# Editing a minibinder against a GyrI-like protein

Our target was a GyrI-like domain-containing protein from Bacteroidota, or possibly one domain of it: MDIIEFKEDIPAFYVEAEGFPSGVKEAHDKLHSLLSGDEDRPYYGISHNTEDRGIVYRAAAREMFPGEAQSLGCKGFLVAKGSYLAETLHHWRKEEGIIALTFQKLLHHPSIDPNGYCLEIYHPTGYVQCMVKLDDELLKIKSRI

Our starting design was a helical minibinder of 80 residues: NNEEEFVKLLKEFIDKLFKLLKELSKDGDPDMIEYAKEFAQEFIDEHSDDVEFTDRQIKNIKFTAHFLAATFLAEMESKQ

Picture the site as a target helix, running from Ile98 to His108, flanked by a loop carrying Phe20 and Pro21 and another carrying Pro110 and Pro114. Nearby target strands contributed Asn49, Ile55 and Cys118. The binder laid its helix 3 across this surface, while its helix 1 rested along the target helix.

All structures and binding outcomes here were predicted by computer, with designs ranked on their modelled interfaces, and none was measured. In each round, a script edited the best binder so far, which we'll call the template.

## Helix 3 and the surface around target Ala100

Round 1 made the edit F72I, where the binder's phenylalanine had rested on target Ala100. The modelled interface improved, and Ile72 entered the template. The isoleucine only grazed that alanine, so added contact didn't explain the gain. Perhaps a smaller hydrophobic side chain let the helices settle together more comfortably.

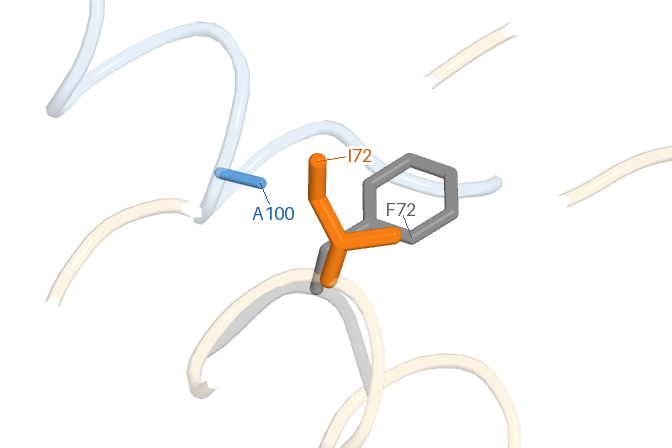
F72I beside target Ala100, with the old side chain in gray, the new one in orange and the target residue in blue. In every panel, a dashed line is a polar contact in that particular model; the text goes by what most predictions agree on, which may be fewer bonds.

Round 2 combined V7A, K11E and T71P. Binder Val7 had touched target Pro110, Lys11 target His108, and Thr71 target Ile99 and Ala100. The design ranked far worse and could not be placed reliably on the target. Proline was the natural suspect, since it interrupts a helix's backbone hydrogen bonding, though it wasn't tested alone.

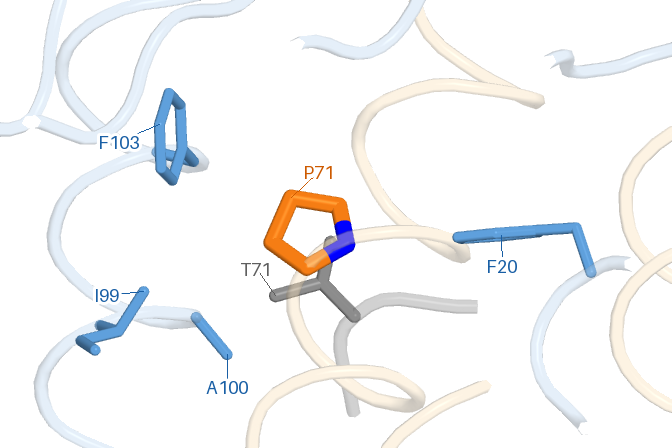
T71P with target Phe20, Ile99, Ala100 and Phe103.

Round 3 tried F67L, L68E, I72L and E77D. Binder Phe67 had packed against target Phe20, Ser47, Phe103 and Cys118, and Leu68 against target Phe103, Gln104 and Leu107. Binder Ile72 had brushed target Ala100, and Glu77 target Pro21 and Ser22. The result was far inferior by the score, with no dependable pose. Putting a charge against the greasy surface under position 68 may have been costly.

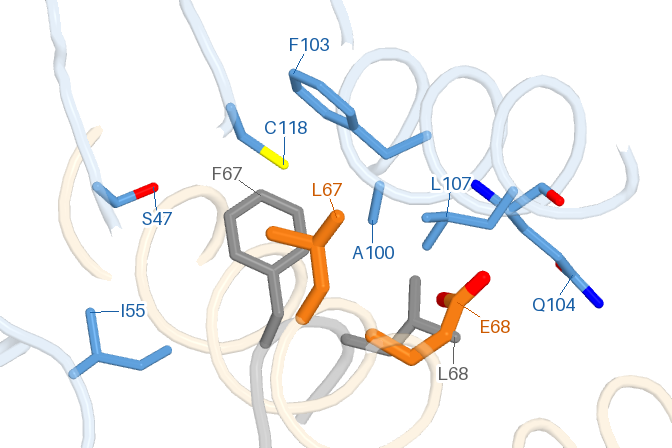
F67L and L68E near target Phe103, Gln104, Leu107 and Cys118.

In round 4 came T64W, F67I, E77I and K79Y. Binder Thr64 had sat on target Leu107, and Lys79 had formed a salt bridge with target Glu96, while binder Phe67 and Glu77 lay as just described. The modelled interface deteriorated sharply, leaving the binder's position uncertain. Crowding by tryptophan or loss of the charge pair could have contributed.

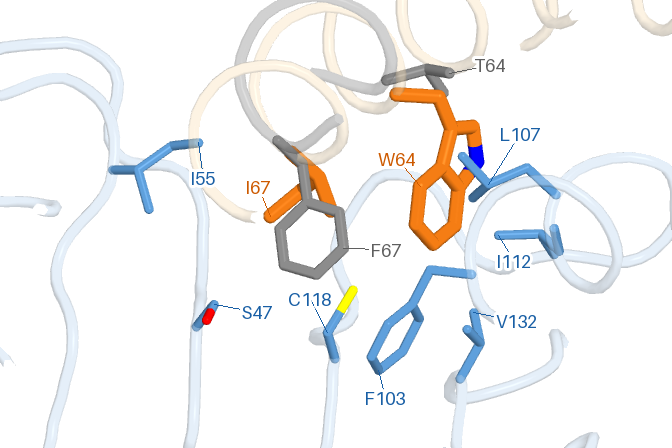
F67I and T64W near target Phe103, Leu107, Ile112 and Cys118.

Round 5 made L73V, A74S and E75K. Binder Leu73 had touched target Pro21, as had binder Ala74, faintly. Binder Glu75 had hydrogen-bonded to the backbone of target Ile98, Ile99 and Ala100. This design ranked much worse, and no trustworthy pose emerged. The start of a helix exposes backbone NH groups that welcome a carboxylate, so lysine was probably a poor match there.

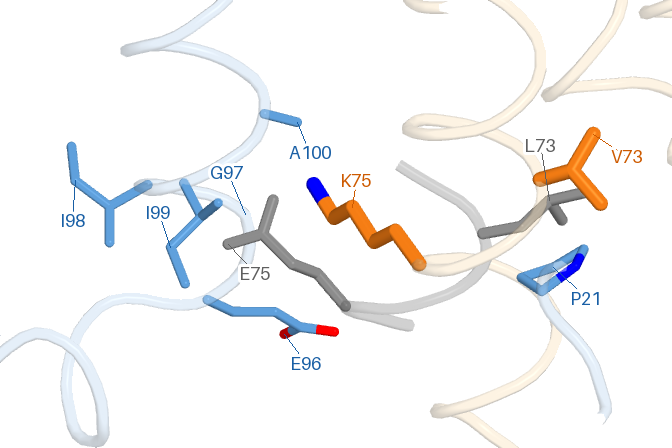
E75K and L73V with target Pro21 and Glu96 through Ala100.

Round 6 brought V7I, L68I, A70D and E75D. Binder Val7 had met target Pro110, and Ala70 target Phe20 and Pro21, while binder Leu68 and Glu75 had held the side and start of the target helix. By the score it was greatly inferior, and its placement was unresolved. Aspartate may have been too polar at position 70 and too short at 75.

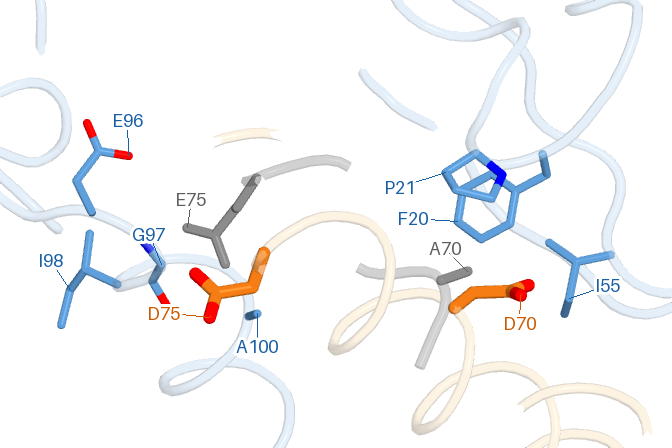
E75D and A70D with target Phe20, Pro21, Ile98 and Ala100.

## Around target His28, His108 and Pro110

Round 7 made a single edit, S78L, near the end of helix 3, where serine had made no lasting contact. The modelled interface improved greatly, and Leu78 joined Ile72 in the template. The leucine packed against target Val24 and His28, apparently reaching a surface that serine had left unused. Elsewhere, binder Phe63 traded target Asn49 and Ile55 for target Ile112 and Pro114, and binder Arg56 gained a salt bridge to target Asp135.

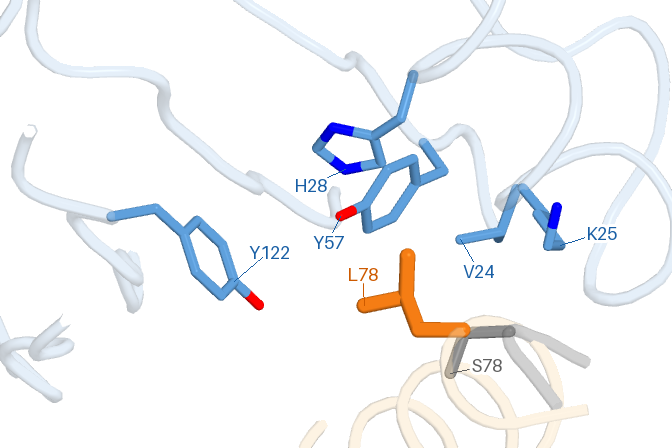
S78L with target Val24, His28 and Tyr122, the old binder laid onto the new pose.

Round 8 combined L10E, D15E, K59L and E77G. Binder Leu10 had grazed target Leu107 and His108, and Asp15 had hydrogen-bonded to target Gln104 and His108. Binder Lys59 had rested on target Pro114, and Glu77 on target Pro21, Ser22 and Val24. The design ranked far worse. In a shifted pose, binder Glu10 bonded to target His108, but positions 15 and 59 disengaged and Gly77 merely brushed target Lys25. Those losses probably outweighed the new bond.

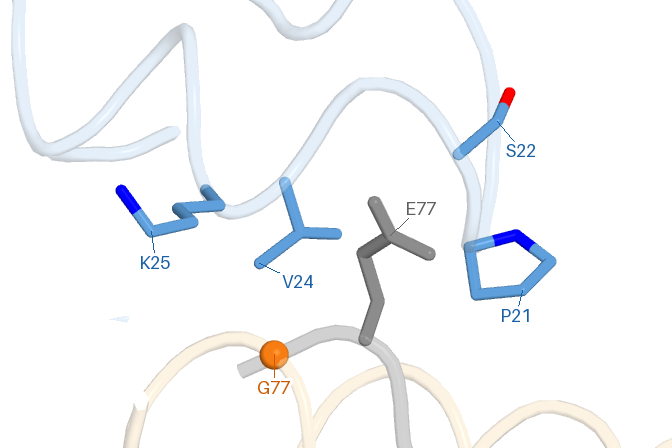
E77G beside target Pro21, Ser22, Val24 and Lys25.

Round 9 tried I14V, F18Y, D50S and R56Y. Binder Ile14 and Phe18 had lined the target helix around Gln104, and binder Asp50 had no steady partner. Binder Arg56 had engaged target Pro114, Asp135 and the Ile112 backbone. This one ranked better, and all four edits were carried forward. Binder Tyr56 hydrogen-bonded to the backbone of target Pro110 and Ile112 and packed against target Ser111, Pro114 and Leu138, while positions 14 and 18 kept most of their partners. The tyrosine's fit was a plausible cause, though this round didn't isolate it.

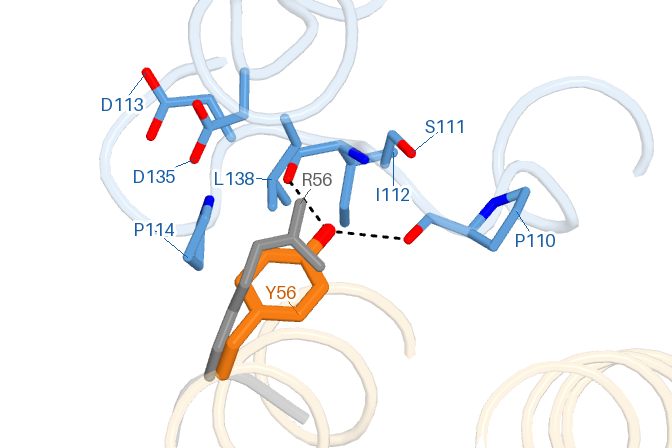
R56Y with target Pro110 through Pro114, Asp135 and Leu138.

Round 10 was L10N, at a leucine that by then leaned on target His108. It was inferior by the score, so the template stood. The asparagine bonded to the backbone of target Leu107 and His108, but binder Phe6 lost touch with target Pro110. Polar groups must shed water to make such bonds, and the exchange may not have repaid the lost leucine packing.

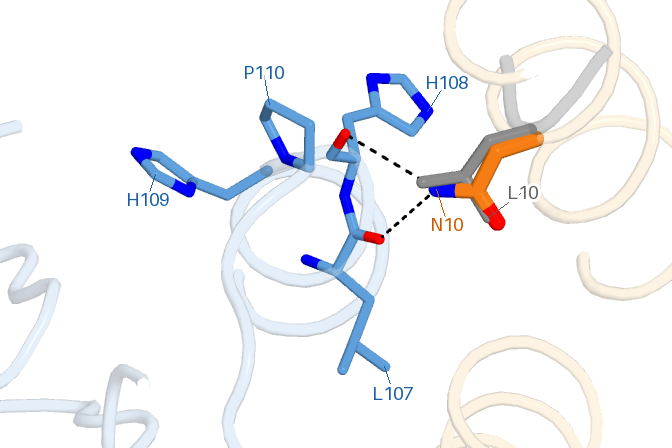
L10N beside target Leu107, His108, His109 and Pro110.

## The loops at target Pro21 and Pro114

Round 11 brought A70V, E75D, E77D and L78K. Binder Ala70 had touched target Phe20 and Ile55, Glu75 the target backbone from Gly97 to Ala100, Glu77 the target's Pro21 region, and Leu78 target His28 and Tyr122. The modelled interface deteriorated severely, and no reliable pose remained. Shortened acids or a charge at position 78 might have been responsible, but their effects couldn't be separated.

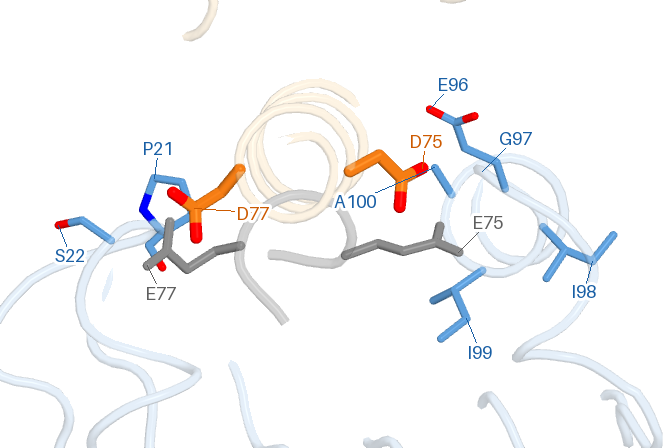
E75D and E77D with target Pro21, Ser22 and Glu96 through Ala100.

Round 12 tested L73N alone, where leucine had covered target Phe20 and Pro21. It ranked far worse. The asparagine kept only the proline contact, the pose moved, and binder helix 1 lost contacts with target Pro110 and His108. Those phenylalanine and proline rings offer an amide little, so the leucine had probably helped hold the whole binder in place.

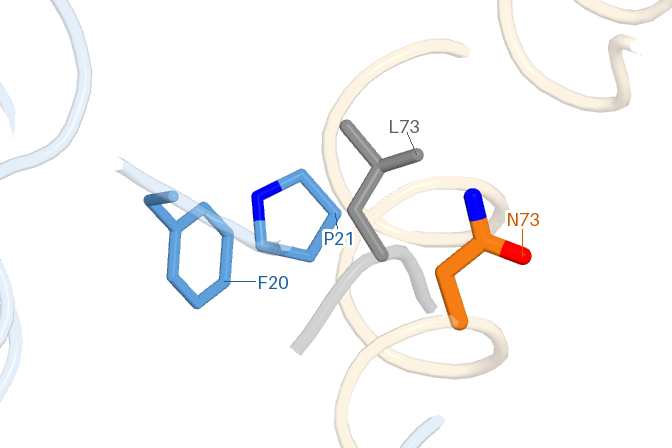
L73N beside target Phe20 and Pro21.

In round 13 the edit was Y56W, at the tyrosine bonded to the backbone of target Pro110 and Ile112. The design was much inferior by the score. Tryptophan made no stable contact with the target here. Being aromatic was evidently not enough, and tyrosine's shape and hydroxyl likely suited this loop better.

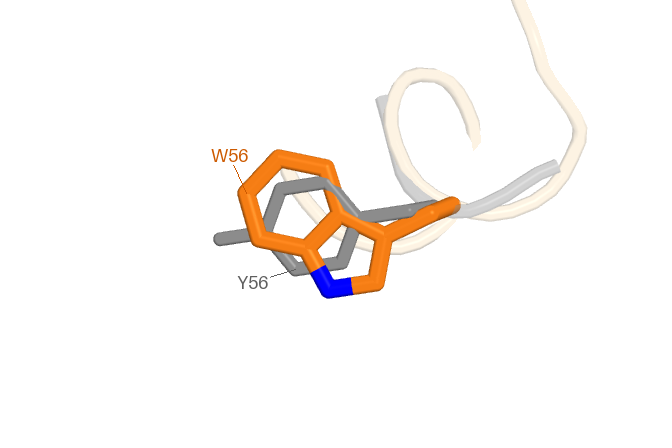
Y56W with the old binder laid onto the new pose and no target residue close enough to draw.

Round 14 combined V14T, I33W, E75L and E77Y. Binder Val14 had touched target Gln104 and His108, and Ile33, on helix 2, target Phe20. Binder Glu75 had capped the target helix, and Glu77 had met target Pro21, Ser22 and Val24. The ranking was far worse. Binder Trp33 reached target Phe20, Gly54 and Ile55, while Thr14 lost target Gln104 and Tyr77 lost target Val24. Binder Leu75 lay against target Gly97, Ala100 and Leu101 without glutamate's hydrogen bonds, plausibly the main cost.

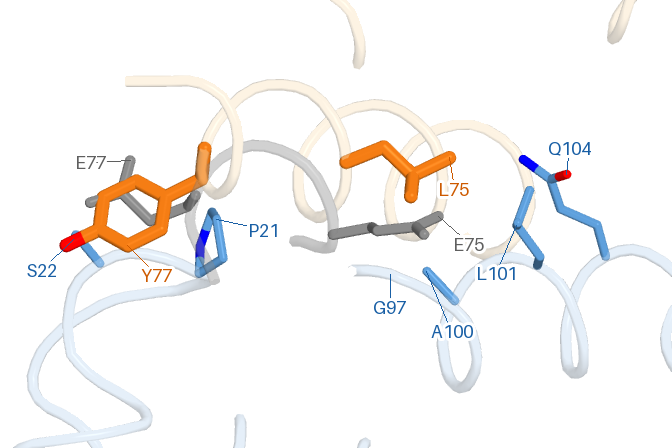
E75L and E77Y with target Pro21, Ser22, Gly97 and Ala100, the old binder laid onto the new pose.

Round 15 made V7L, E75D and E77G. The old side chains had engaged, respectively, target Pro110, the start of the target helix and the target's Pro21 region. The modelled interface deteriorated badly, with no convincing placement. Again, aspartate may have lacked the reach, and glycine could have loosened the binder's helix.

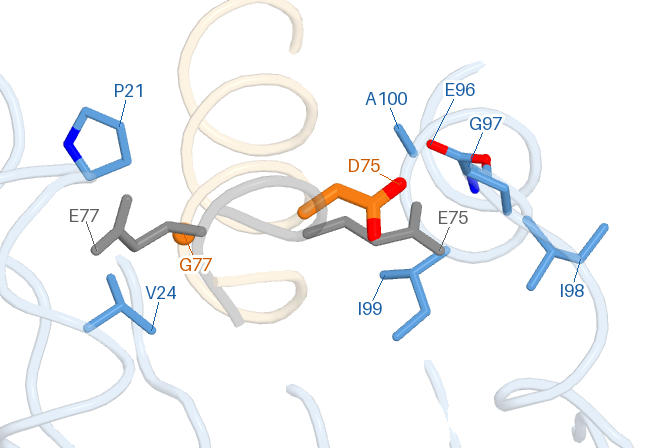
E75D and E77G with target Pro21, Val24 and Glu96 through Ala100.

Round 16 tried F63W, where phenylalanine had nestled among target Leu107, Ile112, Pro114, Gly116 and Tyr117. It ranked much worse, leaving the round 9 template in place. The tryptophan kept target Leu107 and hydrogen-bonded to target Asn49, but left the loop as the pose shifted. The larger ring probably didn't fit the same hollow.

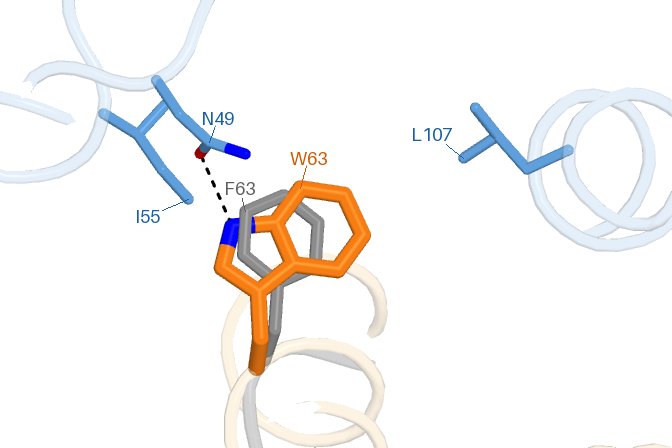
F63W with target Asn49, Ile55 and Leu107, the old binder laid onto the new pose.

## Around target Asn49, Cys118 and Leu138

Round 17 combined I61L, H66V and F67A. Binder Ile61 had no steady target partner, and His66 had skimmed target Asn49 and Ile55. Binder Phe67 had by then settled on target Ser47, His48, Asn49, Ile55 and Cys118. The design was superior by the score and became the template. Binder Val66 packed against target Asn49 and Ala67 against target Leu107, while position 61 stayed out of contact. Binder Thr71 also reached target Cys118. Removing the ring may have let helix 3 sit closer, although the credit belonged to the edits jointly.

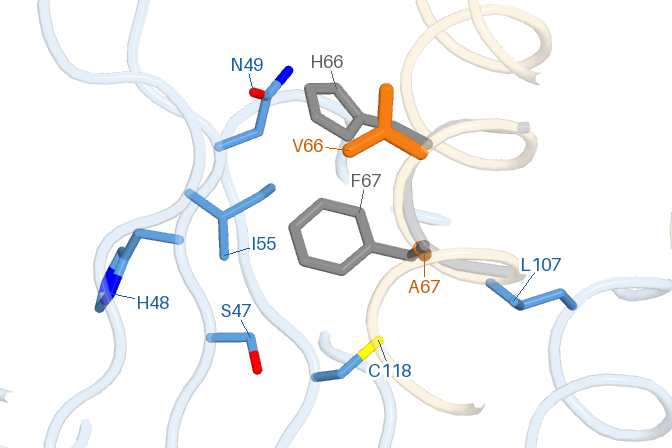
F67A and H66V near target Ser47, Asn49, Ile55, Leu107 and Cys118.

Round 18 brought V7R, K22R, Y56W and E77R. Binder Val7 had rested on target Pro110, Lys22 had grazed target Gly97, Tyr56 had bonded to the target's Pro110 loop, and Glu77 had lain by target Pro21. It ranked worse and wasn't kept. The arginines at 7 and 22 made only glancing contact, while the one at 77 retained glutamate's partners. This time binder Trp56 packed against the loop and bonded to target Asp135, but it lacked tyrosine's backbone hydrogen bonds, which may have mattered.

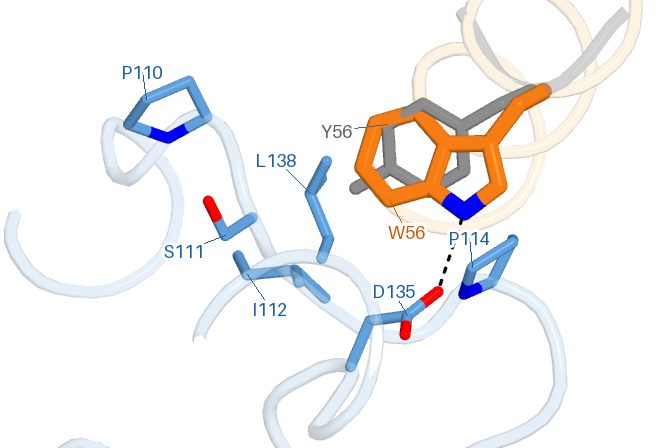
Y56W with target Pro110, Ser111, Ile112, Pro114, Asp135 and Leu138.

Round 19 made L10T, Y56N and T71F. Binder Leu10 had touched target His108 and Pro110, Tyr56 the same target loop as before, and Thr71 target Phe103 and Cys118. The modelled interface deteriorated steeply. Binder Phe71 added contacts with target Phe20, Ala100 and Gln104, but the pose shifted, Thr10 kept only target Pro110, and Asn56 only target Pro114. Extra bulk in the middle may have displaced a binder that had also lost its hold on the loop.

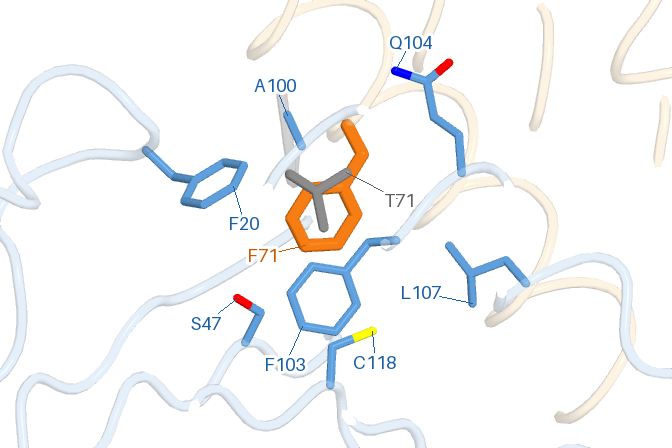
T71F among target Phe20, Ala100, Phe103, Gln104 and Cys118.

## The whole interface

The best design overall came from round 17: NNEEEFVKLLKEFVDKLYKLLKELSKDGDPDMIEYAKEFAQEFIDEHSDSVEFTDYQIKNLKFTAVALAATILAEMELKQ

It carried I14V, F18Y, D50S, R56Y, I61L, H66V, F67A, F72I and S78L. It ranked far better than the starting design, and its interface was predicted with confidence.

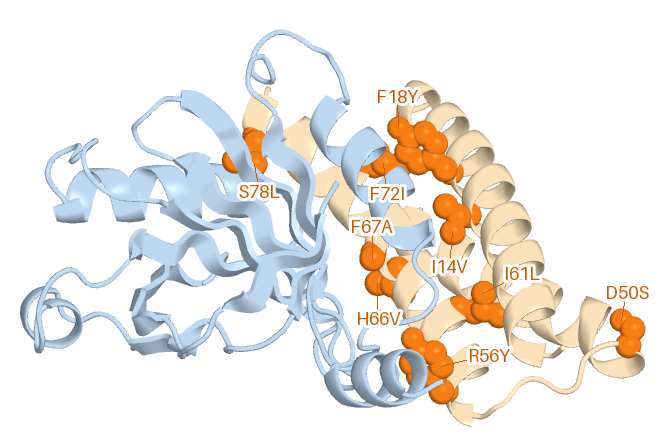
The final complex, with the target in pale blue, the binder in pale orange and side chains that differ from the start as orange spheres.

So what did this target want? On the evidence of single edits, the predictions favored particular side chains along binder helix 3. They preferred leucine at 78 against target Val24 and His28, and leucine at 73 over target Phe20 and Pro21. At the opposite loop, they favored phenylalanine at 63 and a tyrosine at 56 that bonded to the target backbone. Beside target Ala100, isoleucine at 72 outranked phenylalanine.

The grouped edits supported more tentative advice. The predictions favored keeping binder Glu75 at the start of the target helix, since every design that replaced it ranked far worse, even with aspartate. They also favored compact residues in the middle, namely binder Val66, Ala67, Ala70 and Thr71, beside a hydrophobic Leu68. On helix 1, binder Leu10, Val14, Asp15 and Tyr18 covered the target from Leu101 to Pro110.

The predictions argued against tryptophan at binder positions 56 and 63, asparagine in place of the leucines at 10 and 73, and probably proline or buried charges within helix 3. A new hydrogen bond was often not enough when established contacts were lost, and the favored design held both target loops and the start of the target helix at once.